# Shaping an antibody against a proteinase inhibitor

The target is a proteinase inhibitor from Ranunculales: MGYPPCKSIGCDITKASWPELVGKPGAQAKATIEREAPGVRAIIILKTDPYIQDFCCNRVWVFVNPDSRKTVAWAPKIG

The starting antibody Fv, numbered sequentially along each chain, is: VH: QVQLVQSGAEVKKPGASVKVSCKAFGYDFTPYSIHWVRQAPGQGLEWVGWIQPHPGATNYAQKFQGRVTMTRDTSISTAYMELSRLRSDDTAVYYCARRDFAAPYLDIWGQGTMVTVSS VL: DIQMTQSPSSVSASVGDRVTIACRASESIGSKLNWYQQRPGKAPQLLIYAASNLHSGVPSRFSGSGSGTDFTLTINSLQPEDFATYYCQQLYKTPYTFGGGTKLEIK

Here is the predicted structure of the unmutated complex.
Amino acid sequence: MGYPPCKSIGCDITKASWPELVGKPGAQAKATIEREAPGVRAIIILKTDPYIQDFCCNRVWVFVNPDSRKTVAWAPKIG
Amino acid sequence: QVQLVQSGAEVKKPGASVKVSCKAFGYDFTPYSIHWVRQAPGQGLEWVGWIQPHPGATNYAQKFQGRVTMTRDTSISTAYMELSRLRSDDTAVYYCARRDFAAPYLDIWGQGTMVTVSS
Amino acid sequence: DIQMTQSPSSVSASVGDRVTIACRASESIGSKLNWYQQRPGKAPQLLIYAASNLHSGVPSRFSGSGSGTDFTLTINSLQPEDFATYYCQQLYKTPYTFGGGTKLEIK
Repeated sequence: MGYPPCKSIGCDITKASWPELVGKPGAQAKATIEREAPGVRAIIILKTDPYIQDFCCNRVWVFVNPDSRKTVAWAPKIG
Repeated sequence: QVQLVQSGAEVKKPGASVKVSCKAFGYDFTPYSIHWVRQAPGQGLEWVGWIQPHPGATNYAQKFQGRVTMTRDTSISTAYMELSRLRSDDTAVYYCARRDFAAPYLDIWGQGTMVTVSS
Repeated sequence: DIQMTQSPSSVSASVGDRVTIACRASESIGSKLNWYQQRPGKAPQLLIYAASNLHSGVPSRFSGSGSGTDFTLTINSLQPEDFATYYCQQLYKTPYTFGGGTKLEIK
């Protein structure tokens, strides 16, 4: 079934952005985000793929470059 | 400062095409979709479509399918909207607005481009 | 397409008044509803997102409420700078339709 359903409201957000993760391997970034923001699911996606334009306060898109390391391309953020 | 700056007003005849530009300043262009919204004189707002600058994916309102093309040039942080086979009811101000991939809203709007279609 | 119906289409009010503007969606949109303010000759500006969240820098006299199909924008203690046209927009599914607008005029 994948990750928990999208929540539009009702999240306890203490950290909403991870600019320090740009350039890190995507898997490392995902682990860091999920550790630092319990209840948030980080989803790795290639920056070359279309993405869903909704808002989830319990989700972070981790956009990665299509290189061999899948490095984080854009600062990950709740949404 | 974060802003969107649009190309100047256009006057066109029915049957022509128009291409409006929207240049982004003060932020990383590629992670924000650009939405196009128009407003006929004295009328409300009408959503035309969006483009994701990376990967170039688009979504158009059905009413504009086949007449609108949205493109971008990421090297100059610019989005474009081209509307073809113009008719008088396309007369409107055309706005571009950005949406962060993570946000549920359009936060920065361009100043608008008046397109007048008259014979 | 989701139709967004705003009411009233115009309202005349005095400084200090409380004004309520309604927006109804033709099907449930959850809380995916934004409010914008547009002053004459200017681009729209975001006021409220996700039904009830104030955008950064928006005065606290603005508030939004509702979910599903029925939404309201409330302006407490109307100020001279609030005379503008207000639009709701759903961001539930494309096309991301707007309400017809509510013009707020000073009495």

All structures and binding effects here are computed predictions, not measurements.

## The heavy-chain loops

The first variant has phenylalanine in place of heavy Gln52, which hydrogen-bonds to the backbone of target Tyr51, and histidine in place of heavy Phe101, which nestles among target Tyr51, Trp61, Phe63, Trp74 and Lys77. The predicted call is greatly reduced binding. No reliable complex emerges. Phenylalanine cannot make glutamine's hydrogen bond, which may explain part of the loss.

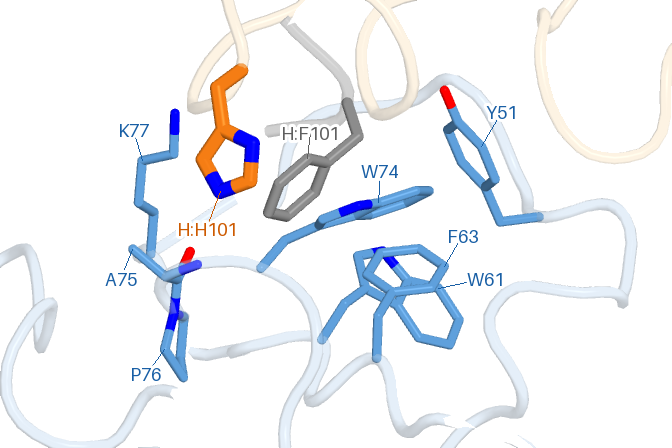
Histidine (orange) in place of heavy Phe101 (gray), overlaid on the parent's pose, with target residues including Tyr51, Trp61 and Phe63 in blue. Only one of the repeated predictions is pictured each time, with dashes for its possible hydrogen bonds; the text follows the consensus of the predictions, so the two can differ.

Next come alanine in place of heavy Thr30, which hydrogen-bonds to target Trp74, and valine in place of heavy Ala102, which rests against target Lys77. Per the model, the pair probably impairs recognition. The antibody's placement is uncertain, but either the missing hydroxyl or valine's extra bulk could be responsible.

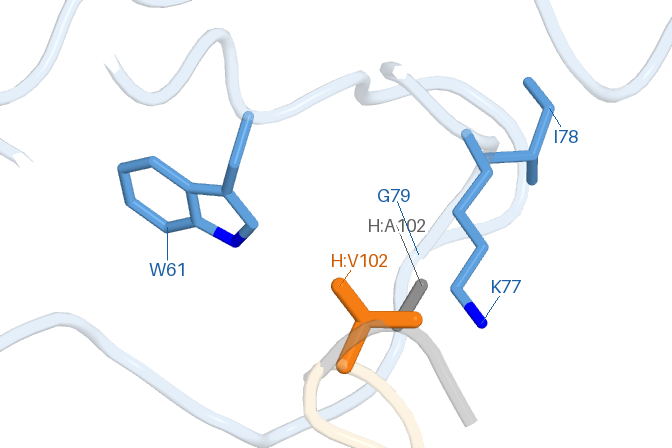
Valine in place of heavy Ala102, with target Trp61, Lys77, Ile78 and Gly79.

Another variant puts tryptophan in place of heavy Thr30, the partner of target Trp74, and glutamate in place of heavy Asp100, which forms a salt bridge with target Lys77. This antibody is predicted to bind far worse, and its contacts cannot be assigned. Glutamate preserves the charge, so the bulky tryptophan is the likelier cause.

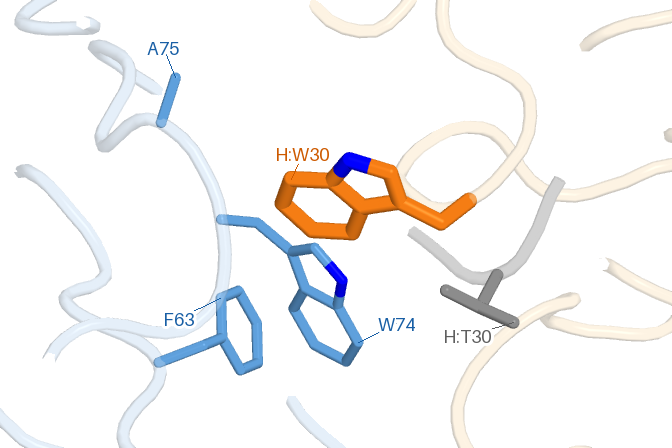
Tryptophan in place of heavy Thr30, with target Phe63, Trp74 and Ala75.

Heavy Phe29 makes no lasting target contact, while heavy Pro55 lies against target Thr48, Asp49 and Pro50. If we introduce aspartate in place of Phe29 and asparagine in place of Pro55, we can expect tighter binding. Asp29 hydrogen-bonds to target Trp74, and Asn55 packs against target Thr48 and Asp49, bonding to the latter's backbone. Both may help by satisfying exposed polar groups. This variant becomes the parent, the design on which further substitutions are made.

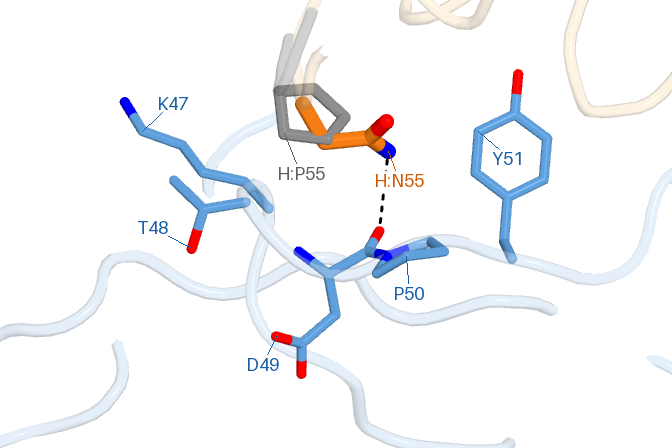
Asparagine in place of heavy Pro55, with target Thr48, Asp49 and Pro50.

## Light CDR1 and the heavy loops

Now we try histidine in place of heavy Arg99, which bonds to the backbone of target Gln53, and tyrosine in place of light Ser31, which grazes target Ile9. The predicted call is enhanced binding. His99 bonds to Gln53 through both backbone and side chain, Tyr31 packs against Ile9, and the backbone of heavy Tyr32 gains a bond to target Tyr51. Added hydrogen bonding and hydrophobic cover may both contribute, and both substitutions enter the parent.

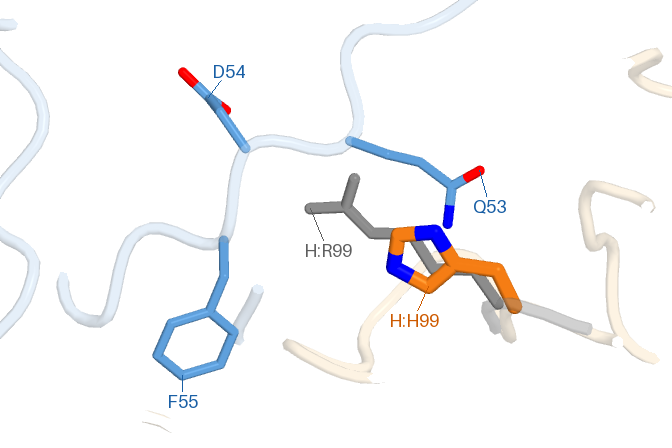
Histidine in place of heavy Arg99, with target Gln53, Asp54 and Phe55.

The next variant has serine in place of heavy Phe101, within the target's aromatic cluster, and arginine in place of light Tyr31, against target Ile9. Per the model, recognition probably suffers severely. Arg31 still reaches Ile9, but Ser101 keeps only target Tyr51, losing Trp61, Phe63 and Lys77. Serine seems too small to span this surface.

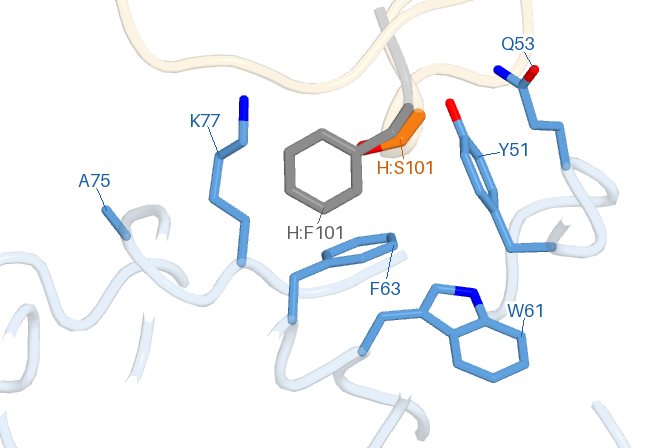
Serine in place of heavy Phe101, with target Tyr51, Trp61, Phe63 and Lys77.

Consider aspartate in place of heavy Ala102 and glutamate in place of light Tyr31, which contact target Lys77 and Ile9 respectively. The pair makes the antibody bind far worse in the prediction, with no dependable bound arrangement. Both sites may favor nonpolar contact, since even lysine has a long hydrocarbon stem.

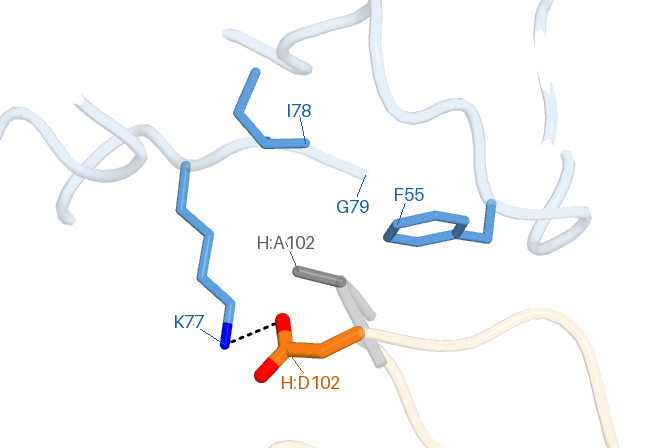
Aspartate in place of heavy Ala102, with target Phe55, Lys77, Ile78 and Gly79.

In heavy CDR1 we put serine in place of Asp29, isoleucine in place of Thr30 and valine in place of Pro31. In this parent, Asp29 only brushes target Trp74, Thr30 skims Trp74 and Lys77, and Pro31 sits against Tyr51, Phe63 and Trp74. With these substitutions we can expect much looser binding. Ser29 loses touch, yet Ile30 packs against Trp74 and Val31 keeps proline's partners. The contacts do not explain the drop; perhaps proline's rigidity matters.

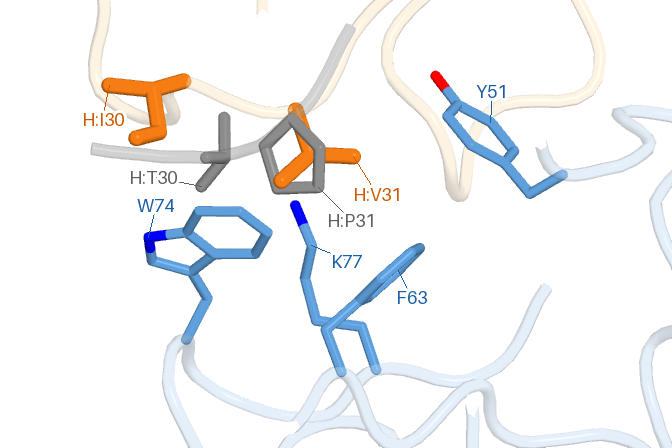
Valine in place of heavy Pro31 and isoleucine in place of heavy Thr30, with target Tyr51, Phe63, Trp74 and Lys77.

Next, proline goes in place of both light Tyr31, against target Ile9, and heavy Asp100, which pairs with target Lys77 and bonds through its backbone to Gln53. The predicted call is sharply reduced binding. Light Pro31 meets target Ser8 instead, while heavy Pro100 loses both interactions, and heavy His99 and light Lys32 also lose hydrogen bonds. Proline lacks a backbone amide hydrogen and may distort both loops.

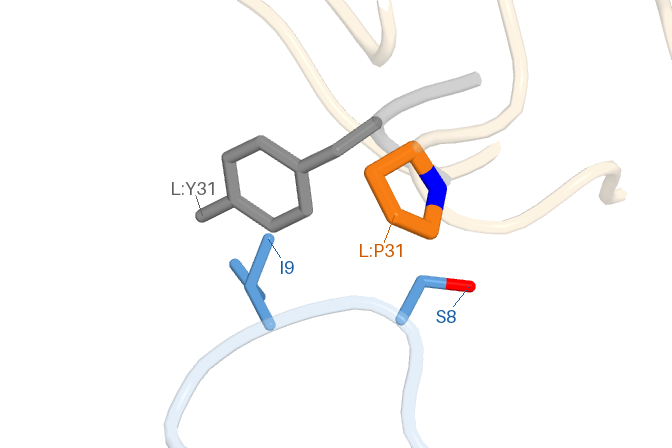
Proline in place of light Tyr31, with target Ser8 and Ile9.

## Around the target's aromatic cluster and Gln53

This variant has alanine in place of heavy Pro31 and valine in place of heavy Phe101, both against the target's aromatic rings, plus leucine in place of heavy Ala57, against target Pro50. Per the model, recognition is probably badly impaired. No trustworthy complex forms, possibly because the smaller residues leave the rings uncovered or because leucine crowds Pro50.

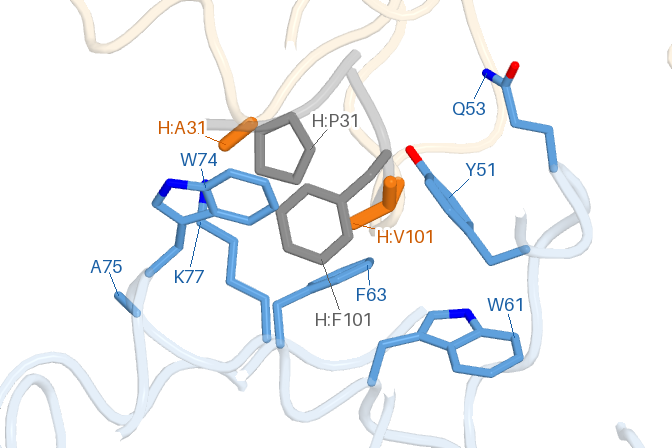
Valine in place of heavy Phe101 and alanine in place of heavy Pro31, with target Tyr51, Trp61, Phe63 and Trp74.

Now the heavy chain takes phenylalanine in place of Asp29, tyrosine in place of His99 and glutamate in place of Ala102. The old residues respectively graze target Trp74, bond to Gln53 and lean on Lys77. This antibody is modelled as binding far worse, and its position is unresolved. Undoing earlier substitutions could contribute, as could a larger residue at 102.

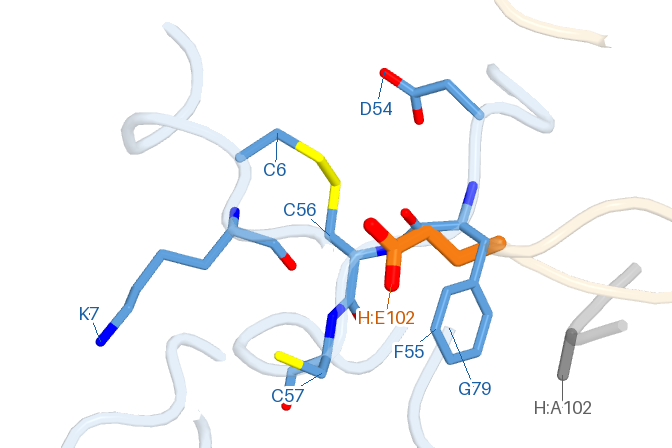
Glutamate in place of heavy Ala102, overlaid on the parent's pose, with target Asp54, Phe55, Cys56 and Gly79.

Heavy Ser33 hydrogen-bonds to target Gln53, and heavy Gln52 to the backbone of target Tyr51. If we introduce valine in place of each, we can expect far looser binding. The model finds no convincing placement. Valine's side chain can make neither bond, suggesting that at least one is an important anchor.

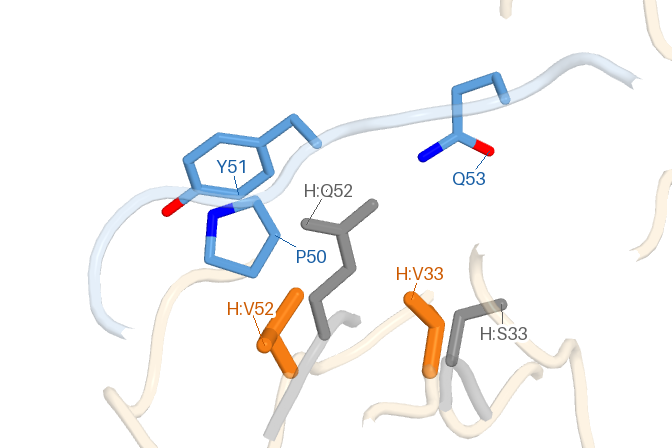
Valine in place of heavy Gln52 and Ser33, with target Pro50, Tyr51 and Gln53.

Two substitutions now return together: glutamate in place of heavy Asp100, which engages target Gln53 and Lys77, and histidine in place of heavy Phe101, in the aromatic cluster. The predicted call is essentially unchanged binding, and the parent stays. Glu100 keeps both interactions. His101 retains target Tyr51 and Phe63, loses Trp61 and Lys77, and adds a backbone bond to Gln53, while heavy Thr30 gains a bond to Lys77.

A flat ring with new hydrogen bonds apparently suffices. The earlier losses may therefore owe more to heavy Phe52 and Trp30, although the parent has changed since.

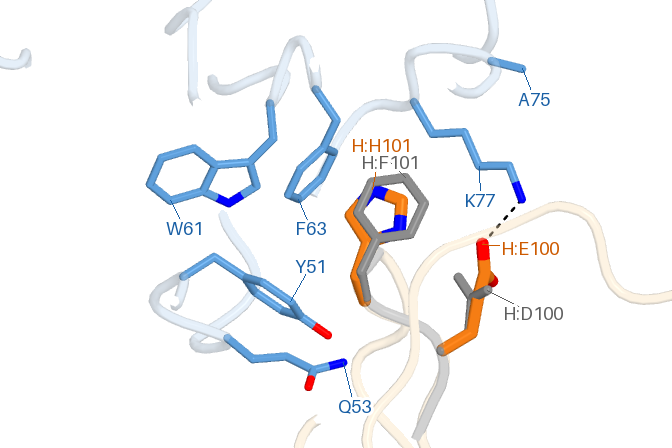
Histidine in place of heavy Phe101 and glutamate in place of heavy Asp100, with target Tyr51, Gln53, Phe63 and Lys77.

## The rim and the body of heavy CDR3

Here we put aspartate in place of heavy Thr30, which skims target Trp74 and Lys77, and methionine in place of heavy Pro53, which has no stable target contact. We also put asparagine in place of light Lys32, which touches target Ser8 and bonds to the Asp54 backbone. Per the model, this probably enhances recognition.

Asp30 forms a salt bridge with Lys77, Met53 stays out of contact, and Asn32 only brushes Ser8. Backbone bonds from heavy Tyr32, His99 and Asp100 disappear. The new charge pair may outweigh these losses, though its effect is not isolated. All three substitutions enter the parent.

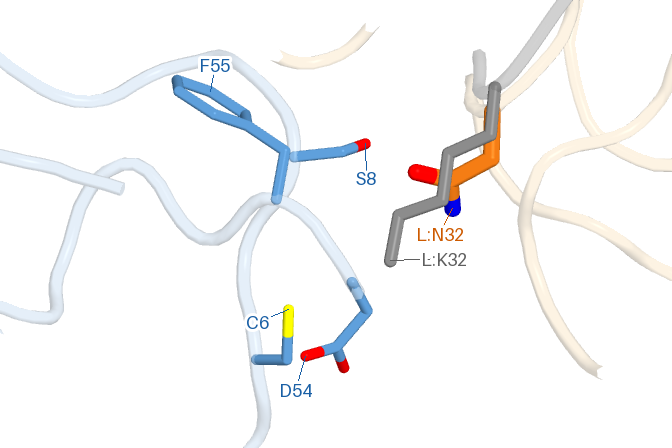
Asparagine in place of light Lys32, with target Cys6, Ser8, Asp54 and Phe55.

Next are phenylalanine in place of heavy Tyr32 and glycine in place of heavy Ala103, which lightly touch target Tyr51 and Phe55 respectively. The pair is predicted to make the antibody bind far worse. Both faint contacts persist, so they offer no explanation. The lost hydroxyl or glycine's flexibility might unsettle the loops.

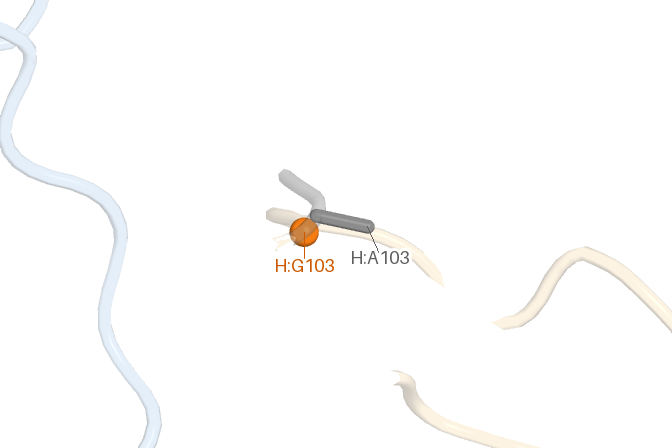
Glycine in place of heavy Ala103, with no target residue near enough to show.

Heavy His54 now rests on target Tyr51 and Trp74, heavy His99 grazes Gln53, and heavy Ala102 meets Lys77. If we introduce tyrosine in place of His54, arginine in place of His99 and aspartate in place of Ala102, we can expect much looser binding. The complex is too uncertain to read. Enlarging residue 102 again accompanies a loss, though any of the three could contribute.

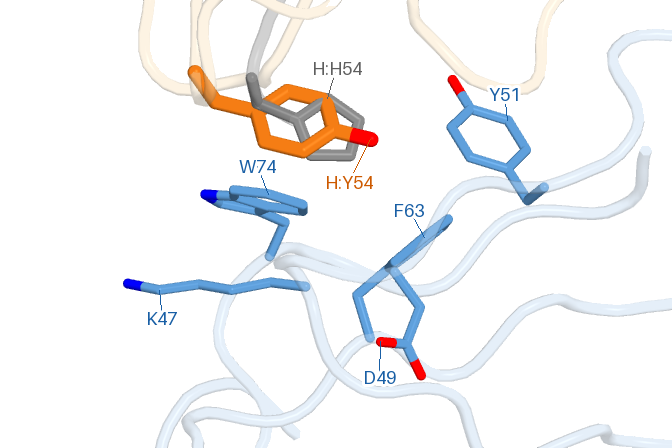
Tyrosine in place of heavy His54, with target Lys47, Tyr51, Phe63 and Trp74.

Another variant has leucine in place of heavy His99 and of light Tyr96, both just reaching target Gln53, and glutamine in place of heavy Asp100, now without a lasting target contact. The predicted call is greatly reduced binding. Leu99 still grazes Gln53, Leu96 and Gln100 have no stable partners, and heavy Asn55 loses its packing against target Asp49. These modest changes hardly explain the drop, so the old residues may support loop shape.

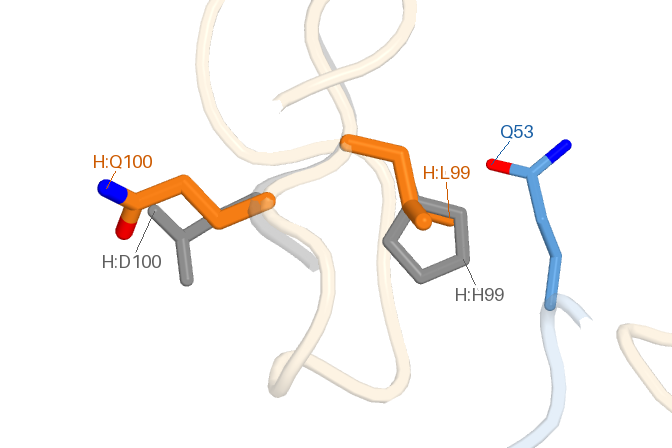
Leucine in place of heavy His99 and glutamine in place of heavy Asp100, with target Gln53.

## The whole interface

The best design carries heavy Asp29, Asp30, Met53, Asn55 and His99, with light Tyr31 and Asn32. It is predicted to bind far better than the starting antibody, with moderate confidence in the modelled interface.

Its sequence is: VH: QVQLVQSGAEVKKPGASVKVSCKAFGYDDDPYSIHWVRQAPGQGLEWVGWIQMHNGATNYAQKFQGRVTMTRDTSISTAYMELSRLRSDDTAVYYCARHDFAAPYLDIWGQGTMVTVSS VL: DIQMTQSPSSVSASVGDRVTIACRASESIGYNLNWYQQRPGKAPQLLIYAASNLHSGVPSRFSGSGSGTDFTLTINSLQPEDFATYYCQQLYKTPYTFGGGTKLEIK

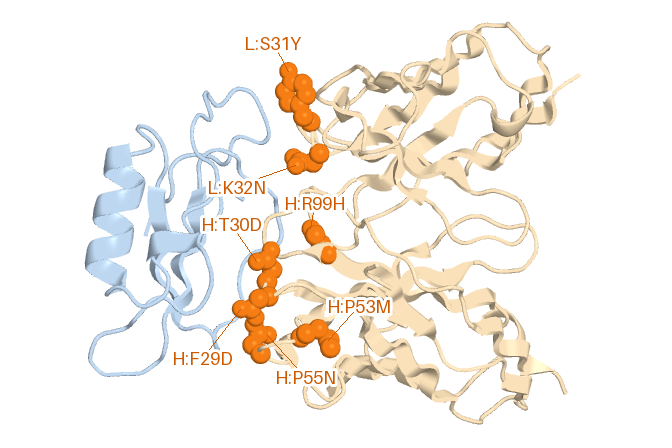
The final complex, with the target pale blue, the antibody pale orange and side chains that differ from the start as orange spheres.

The predictions favor a flat ring at heavy 101 and proline at heavy 31 against the target's aromatic cluster, with heavy His54 alongside. Around this core they favor polar partners: heavy Ser33 for target Gln53, heavy Gln52 and Asn55 for the backbones of target Tyr51 and Asp49, and an acid at heavy 30 for target Lys77. Light Tyr31 covers target Ile9, while compact heavy Ala57, Ala102 and Pro104 fit against target Pro50, Lys77 and Phe55.

They disfavor small, nonaromatic residues at heavy 101, larger or acidic ones at heavy 102, hydrophobic replacements at heavy 33 and 52, and proline at heavy 100 or light 31. Even residues with little target contact may be costly to change. Because every variant combines substitutions, each single-position preference remains an inference.